Reading a minibinder interface on thiol-disulphide oxidoreductase DCC

The surface our binder covers is mostly helical and largely nonpolar, with leucines, isoleucines and aromatic rings interspersed with a few charged side chains. It belongs to thiol-disulphide oxidoreductase DCC from Alphaproteobacteria, and the binder is a miniprotein of 90 residues. Every structure and binding effect here is a computed prediction, and nothing has been measured.

Target sequence: MIQIYYDGKCGLCSKEIQHYKHIAPAGIFAWHDVATDPSPLMPLGVAQADALRRLHAKDSQDKMHIGVDAFIVIWRHLPRWHLLATFISIPGIRHVTNFAYARFADYRFKRLPHCQLS

Starting binder sequence: SEEELKKQWEELKRNYPEVAKKFKSVEQFINLEKIARELGAYLKENEDATFEEAWKEFEKLFEKYSEKFSEKLKEFITRSFYMLLIFLFQ

The predicted pose of the binder on its target:
């Protein structure tokens, strides 16, 4: 089962994740709101602040994916969204996506008070 | 460099052959990579750009580099960039 560690207190992030939960096939994902309950992060060695800063996904082979890679793990199992995962496999697209996502994620992280708990 | 892009094209064909099939030539792949690079540079220099401004820049770049794209490739690129920018700007 794929484990998703997300910020349930981020209004925009939560809406996006709720959409994915709604359309995802049953039994593929376990969804963890680590802003509310960080305990699932303890065995992973992942700080809560890091998981709030970037989406984390542990795939069925126990490999951790962070940021855009974590979204790609989700998208590959979703109708229509798997096309975006395919598009991002193109090197220049991947590079732009990683850069832009990191900048926007850092911007949101700095503005959200609950993310400042280090 | 064009040598780096040709190397990336060979890697794409090896690792993601179904994606590579969308391009009829290495030149189509290179032109898409140029759109991506120049849009990335725009976003880097324009941190406060809106979705609408980023989309307009994409349309400018698409017009510049899309002459040799098939109609199916144009549709795939346009739709995919739209989805990408929606994701990035939400």
């Amino acid at each position: 089962m794929i484990q998703i560690y997300y910020d349930g207190k981020c209004g925009l992030c939560s809406k996006e994740i709720q959409h994915y939960k709604h359309i995802a096939p049953a039994g593929i994902f376990a969804w963890h709101d680590v802003a509310t309950d960080p305990s699932p992060l303890m065995p992973l060695g992942v700080a809560q602040a890091d998981a709030l800063r970037r989406l984390h996904a542990k795939d069925s082979q126990d490999k951790m994916h962070i940021g855009v890679d974590a979204f790609i793990v989700i998208w590959r199992h979703l109708p229509r969204w798997h096309l975006l995962a395919t598009f991002i496999s193109i090197p220049g697209i991947r590079h732009v996506t990683n850069f832009a996502y990191a900048r926007f994620a850092d911007y949101r992280f700095k503005r959200l008070p609950h993310c400042q708990l280090s | 460099s064009e040598e780096e892009l040709k190397k990336q094209w060979e890697e794409l064909k090896r690792n993601y052959p179904e994606v590579a099939k969308k391009f009829k030539s290495v030149e189509q792949f290179i032109n898409l990579e140029k759109i991506a690079r120049e849009l990335g540079a725009y976003l880097k220099e324009n941190e406060d750009a809106t979705f609408e401004e980023a989309w307009k820049e994409f349309e400018k770049l698409f017009e510049k580099y899309s002459e040799k794209f098939s109609e199916k490739l144009k549709e795939f690129i346009t739709r995919s960039f739209y989805m990408l920018l929606i994701f990035l700007f939400q």

Each round makes one or more replacements in the parent, the best design so far, and is judged against it.

The binder's Phe87 rests against the target's Glu16, Phe71, Trp75 and Tyr101, so what happens with Phe87Lys? Predicted affinity is far lower, and no reliable bound arrangement emerges. Lysine might pair with the glutamate, but losing a ring and placing a charge among aromatic side chains probably costs much more.

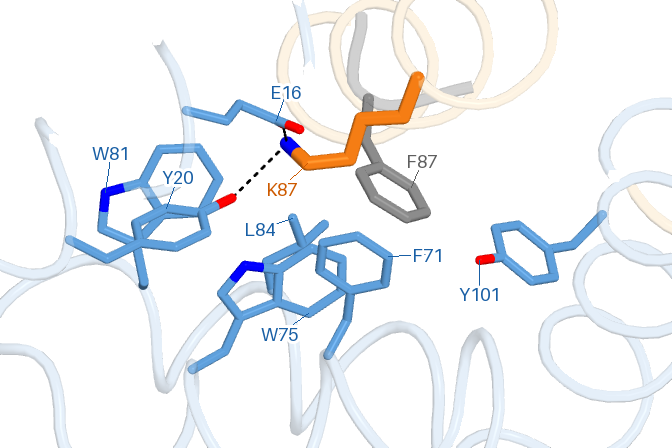
Phe87Lys, with the old side chain gray, the new one orange and target residues, including Glu16, Phe71, Trp75 and Tyr101, blue. These views use one predicted model apiece and draw its polar contacts as dashes; the description keeps to bonds found in a majority of the models.

What about Leu32His, in the binder's third helix, where leucine lies against the target's Ile90? This design scores far below the parent. Histidine reaches the target's Phe87 and Ile93 as well as Ile90, while the binder's Leu84 loses touch with the target's Leu84. Touching more residues need not help: a polar ring is probably a poor match for such greasy neighbors.

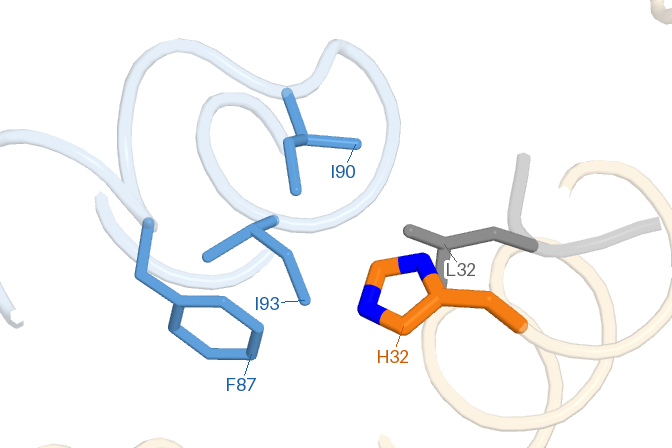
Leu32His beside the target's Phe87, Ile90 and Ile93.

In the binder's fifth helix, Leu88 meets the target's Ala100, Tyr101 and Phe104. How does Leu88Val fare? Predicted affinity decreases. Valine keeps only Ala100, apparently being too short to reach the aromatic rings.

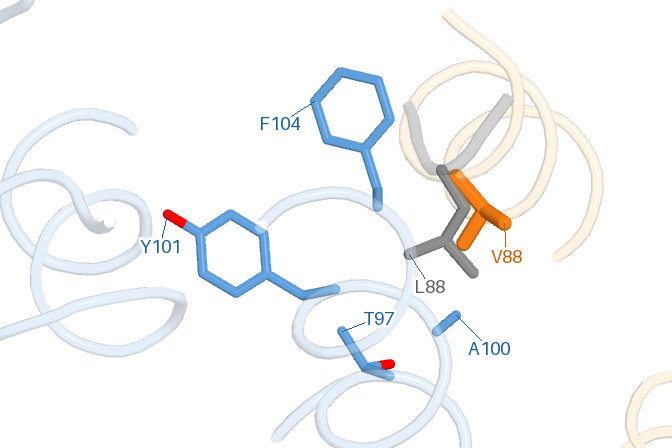
Leu88Val with the target's Ala100, Tyr101 and Phe104.

What follows from pairing Val19Ala with Phe87Trp? The binder's Val19, in its second helix, touches the target's Thr86 and Ile90, and its Phe87 occupies the aromatic site beside the target's Glu16. Predicted affinity is higher, and both replacements enter the parent. Tryptophan keeps the target's Phe71, Trp75 and Tyr101 and hydrogen bonds to Glu16. Ala19 only grazes the target, while the binder's Leu12 gains contact with the target's Ile90. A ring that can also donate a hydrogen bond is an appealing explanation, but neither replacement is tested alone.

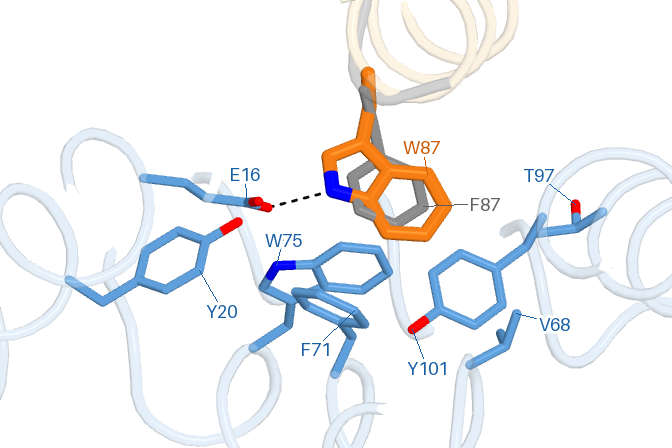
Phe87Trp among the target's Glu16, Phe71, Trp75 and Tyr101.

Where do Ser80Pro and Leu88Phe lead, when the binder's Ser80 touches the target's Phe87 and its Leu88 lies against Ala100 and Tyr101? The pair scores far below the parent, with no dependable docking. Proline may disrupt the fifth helix, or phenylalanine may crowd its site, and we cannot separate the two.

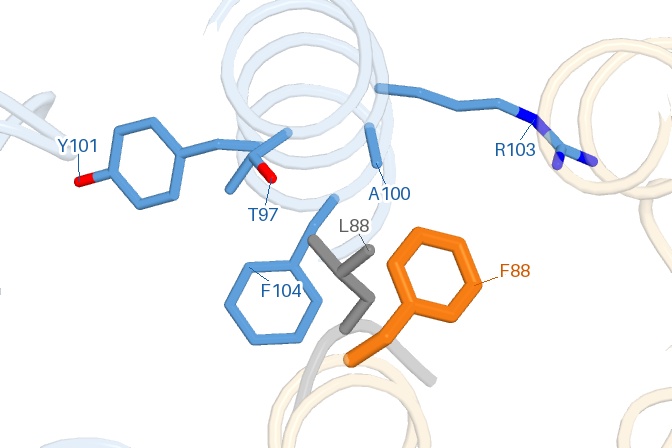
Leu88Phe near the target's Ala100, Tyr101 and Phe104.

And what does Ser80His do to that same contact between the serine and the target's Phe87? Predicted affinity increases, and this design becomes the parent. Histidine spans the target's Leu83, Leu84 and Phe87, probably covering surface that serine is too small to reach. Elsewhere, the binder's Glu47 gains a salt bridge to the target's Arg103, and the two chains' Leu84 residues part.

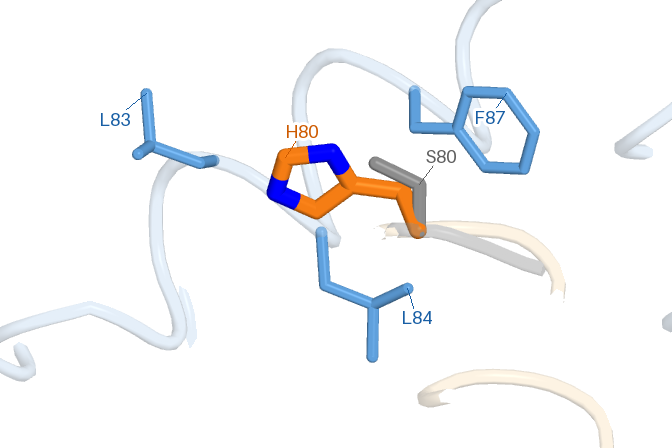
Ser80His against the target's Leu83, Leu84 and Phe87.

The binder's Leu12, in its first helix, now just brushes the target's Ser89, Ile90 and Pro91, while its loop residue Glu67 has no lasting target contact. What comes of Leu12His with Glu67Gly? Predicted affinity is lower. Histidine sits more firmly against Ser89 and Ile90, and glycine stays clear of the target. Added polarity beside Ile90 or a looser loop could be responsible.

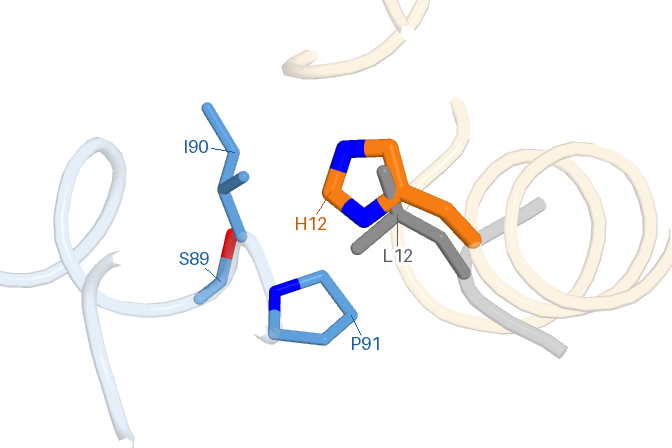
Leu12His by the target's Ser89, Ile90 and Pro91.

How about Leu12Ile with Phe81Trp, changing that lightly touching leucine and a fifth-helix ring that rests on the target's Phe87 and Ile93? The design scores far below the parent. Isoleucine contacts the target's Pro91, and tryptophan keeps both of phenylalanine's partners. The contacts do not explain so large a drop, though either new shape might strain the binder's own packing.

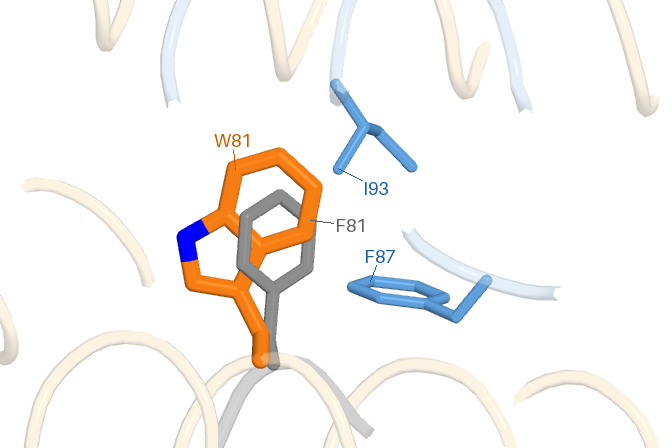
Phe81Trp next to the target's Phe87 and Ile93.

The binder's Tyr16 leans on the target's Ser89 from a loop, so what is the effect of Tyr16Phe? Predicted affinity is about the same, and the parent stays. Phenylalanine keeps Ser89, suggesting that the hydroxyl adds little, although the binder's Leu84 slips off the target's Ile88.

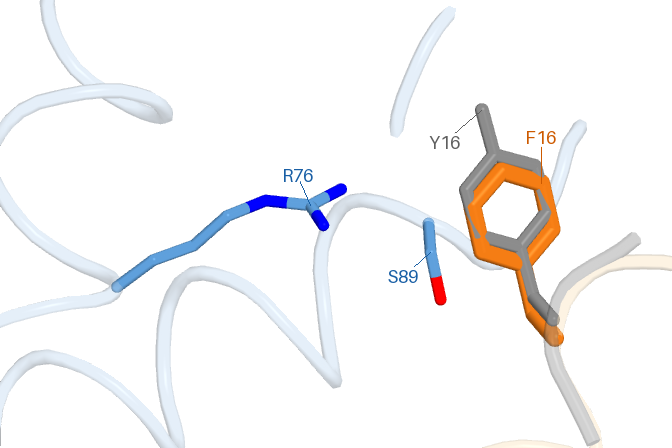
Tyr16Phe with the target's Arg76 and Ser89.

What happens when Phe29His joins Leu84Met? The binder's Phe29, in the third helix, covers the target's Pro91, and its Leu84, in the fifth, meets the target's Ile88 and Thr97. Predicted affinity decreases sharply, and the binder has no trustworthy placement. A more polar ring over the proline or a more flexible chain at position 84 could each be at fault.

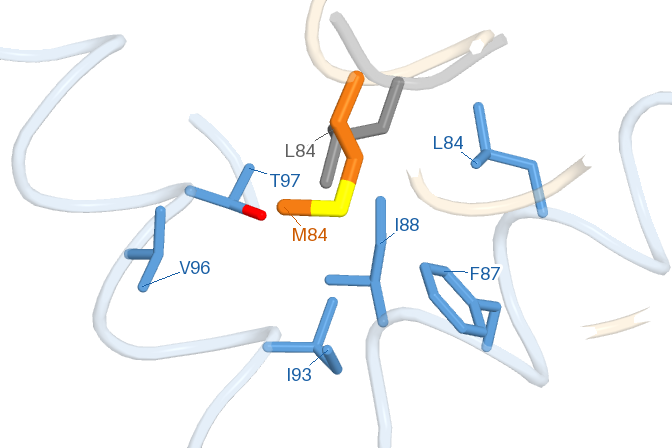
Leu84Met, laid onto the parent's pose, near the target's Ile88 and Thr97.

What should we expect from Thr78Val, at a fifth-helix position with no steady target contact? It scores level with the parent and is not kept. Valine does not engage the target either, and its similar shape probably leaves the binder undisturbed.

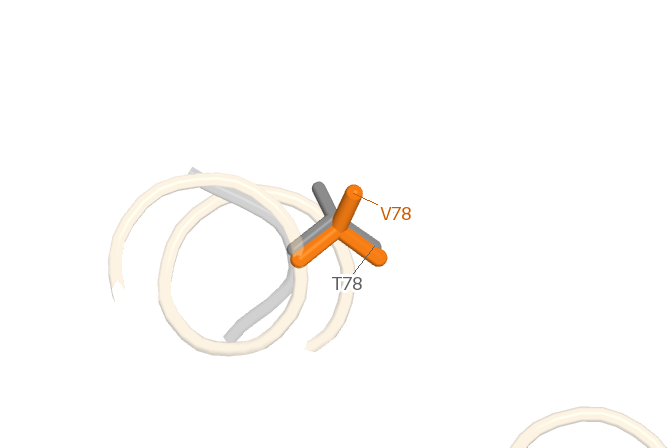
Thr78Val, with no target residue close enough to draw.

The binder's Glu33 touches the target's Pro91 and hydrogen bonds to the backbone of Gly92, while its loop residue Glu47 forms a salt bridge with the target's Arg103. How do Glu33Gln and Glu47Pro fare together? Predicted affinity is far lower. Glutamine keeps the Gly92 bond but leaves Pro91, and proline trades the salt bridge for a backbone hydrogen bond to Arg103. The binder's Phe29, Leu32 and Ala36 also lose the target's Pro91, Ile90 and Gly92, respectively. This suggests a displaced third helix, which either replacement might cause.

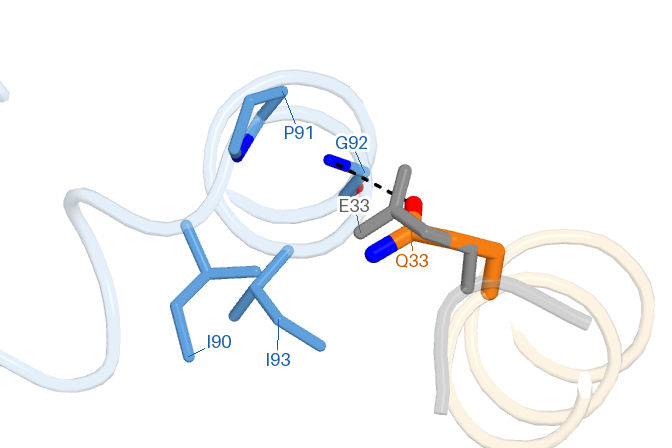
Glu33Gln beside the target's Ile90, Pro91, Gly92 and Ile93.

What does Leu12His do by itself, where leucine skims the target's Ser89, Ile90 and Pro91? It scores below the parent. Histidine again settles against Ser89 and Ile90, and this time the binder's Leu32 loses Ile90, perhaps displaced by the newcomer. The histidine alone is therefore enough for a predicted loss, without Glu67Gly.

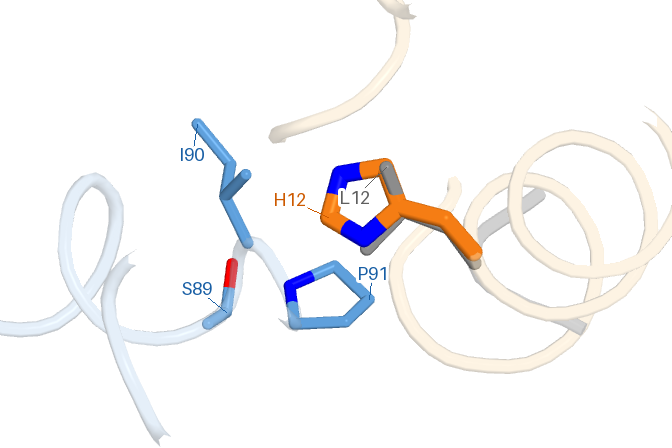
Leu12His as a single replacement, near the target's Ser89, Ile90 and Pro91.

And Tyr16Phe with Glu47Ala, altering the ring on the target's Ser89 and the partner of its Arg103? Predicted affinity is essentially unchanged, so the parent remains. Phenylalanine holds Ser89, while alanine hardly reaches Arg103. Since Tyr16Phe alone is neutral, the salt bridge seems dispensable, perhaps because water competes for both charges. Its loss is thus an unlikely explanation for the drop with Glu33Gln and Glu47Pro.

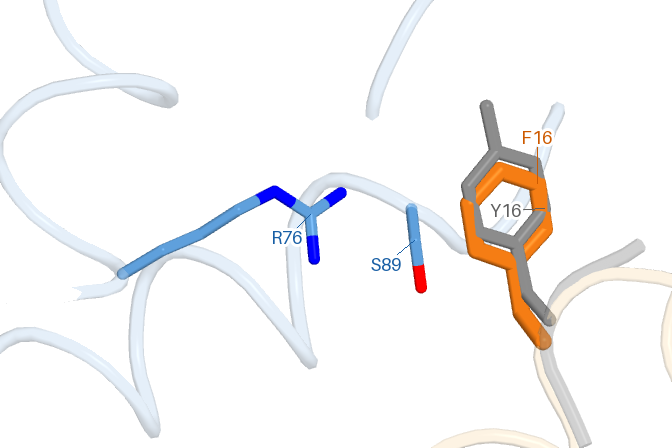
Tyr16Phe, from the design also carrying Glu47Ala, by the target's Arg76 and Ser89.

What does Phe29Glu make of the site where the binder's ring covers the target's Pro91? Predicted affinity decreases steeply, and no convincing complex forms. Aromatic rings stack well on proline, whereas a carboxylate offers little nonpolar surface and is costly to bury. That reading also fits the earlier design containing Phe29His.

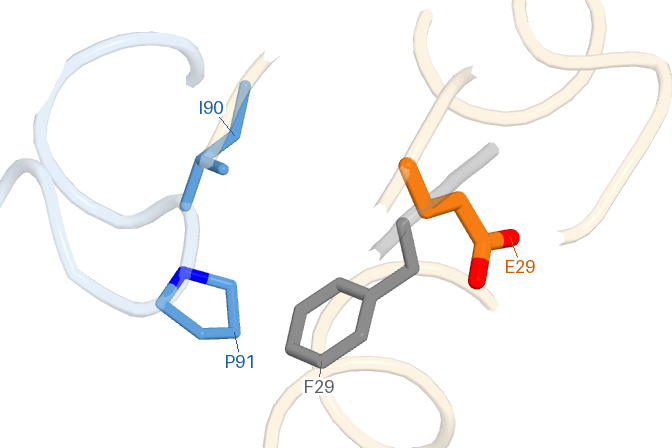
Phe29Glu near the target's Ile90 and Pro91.

Returning to the leucine against the target's Ala100, Tyr101 and Phe104, what does Leu88Ala do? It scores far below the parent. Alanine retains only Ala100. The binder's Glu47 also loses the target's Arg103, and its Met83 loses the target's Trp81. As with valine, a shorter side chain probably leaves the aromatic rings uncovered.

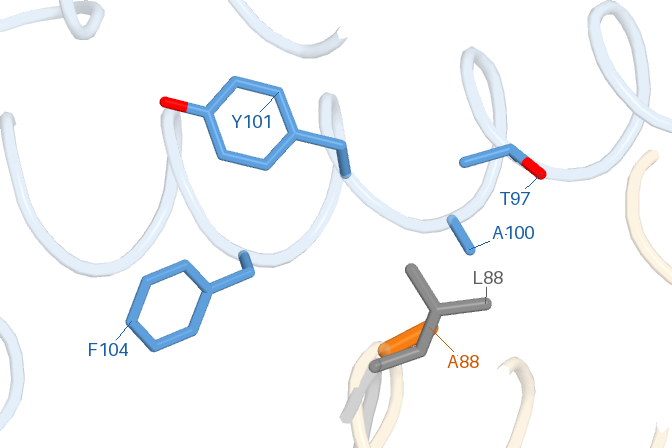
Leu88Ala facing the target's Ala100, Tyr101 and Phe104.

What results from Leu12Thr with Leu32Ala, given that the binder's Leu12 grazes the target's Ser89 through Pro91 and its Leu32 presses on Ile90 and Ile93? Predicted affinity is much lower. Threonine only brushes Pro91, and alanine has no stable target contact. Stripping nonpolar cover from around Ile90 is the likely cause, though each replacement's share is unknown.

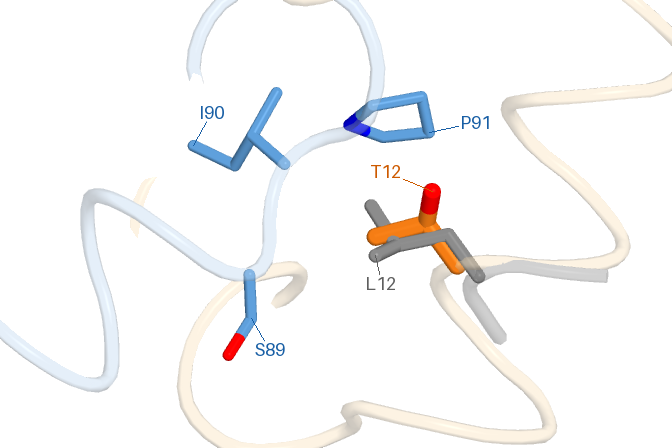
Leu12Thr with the target's Ser89, Ile90 and Pro91.

The binder's Ala36, in the third helix, sits against the target's Gly92 and Ile93. What happens with Ala36Phe? The design scores about even with the parent and is not carried forward. The ring adds the target's Val96, and the binder's Ile77 reaches the target's Phe87. However, the binder's Leu32 and Phe81 lose Ile93, and its Leu84 loses Ile88, so gains and losses may cancel.

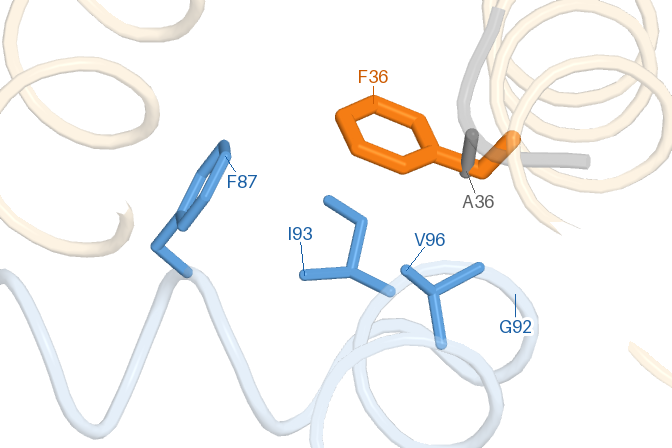
Ala36Phe among the target's Phe87, Gly92, Ile93 and Val96.

How do Glu33Ser and Leu43Gln fare, when the binder's Glu33 engages the target's Pro91 and Gly92 and its Leu43, also in the third helix, makes a backbone hydrogen bond to the target's Arg103? Predicted affinity is far lower, with no credible binding pose. Serine may be too short to reach Gly92, or glutamine may unsettle the binder's own packing.

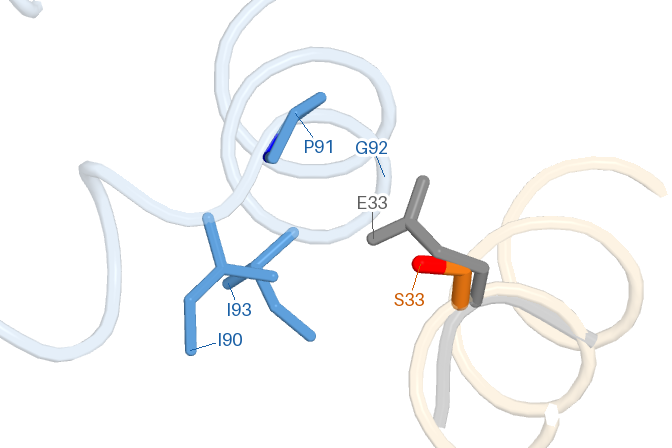
Glu33Ser, laid onto the parent's pose, by the target's Pro91 and Gly92.

The best design carries Val19Ala, Ser80His and Phe87Trp. Its predicted affinity is far higher than that of the starting binder, and its interface is modelled with confidence.

Final binder sequence: SEEELKKQWEELKRNYPEAAKKFKSVEQFINLEKIARELGAYLKENEDATFEEAWKEFEKLFEKYSEKFSEKLKEFITRHFYMLLIWLFQ

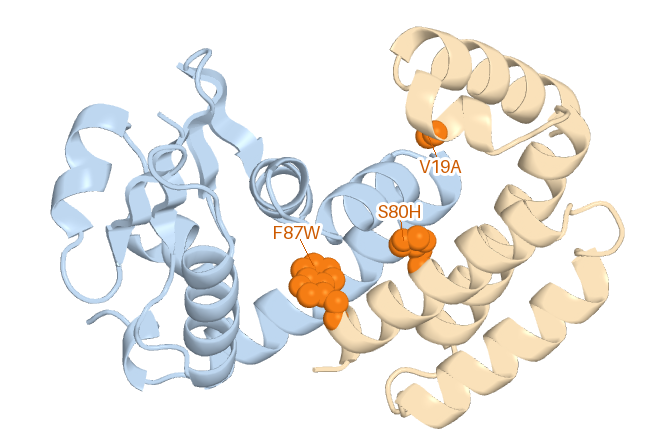
The final complex, with the target pale blue, the binder pale orange and the side chains that differ from the start as orange spheres.

So what does this target want? Along the binder's fifth helix, the predictions favor an aromatic ring at 87 facing the target's Phe71, Trp75 and Tyr101, with tryptophan, introduced alongside Ala19, also bonding to Glu16. They favor histidine over serine at binder position 80, against the target's Leu83, Leu84 and Phe87, and leucine at 88 to reach the target's Tyr101 and Phe104.

Around the target's Ile90 to Ile93, they favor nonpolar cover from the binder's Phe29, Leu32 and Leu12. The binder's Glu33, Phe81 and Leu84 are prudent to keep, although they change only in paired replacements. Binder positions 16, 36, 47 and 78 tolerate certain replacements without gain. What the predictions discourage is lysine at binder position 87, glutamate at 29, histidine at 12 or 32, and a shortened side chain at 88.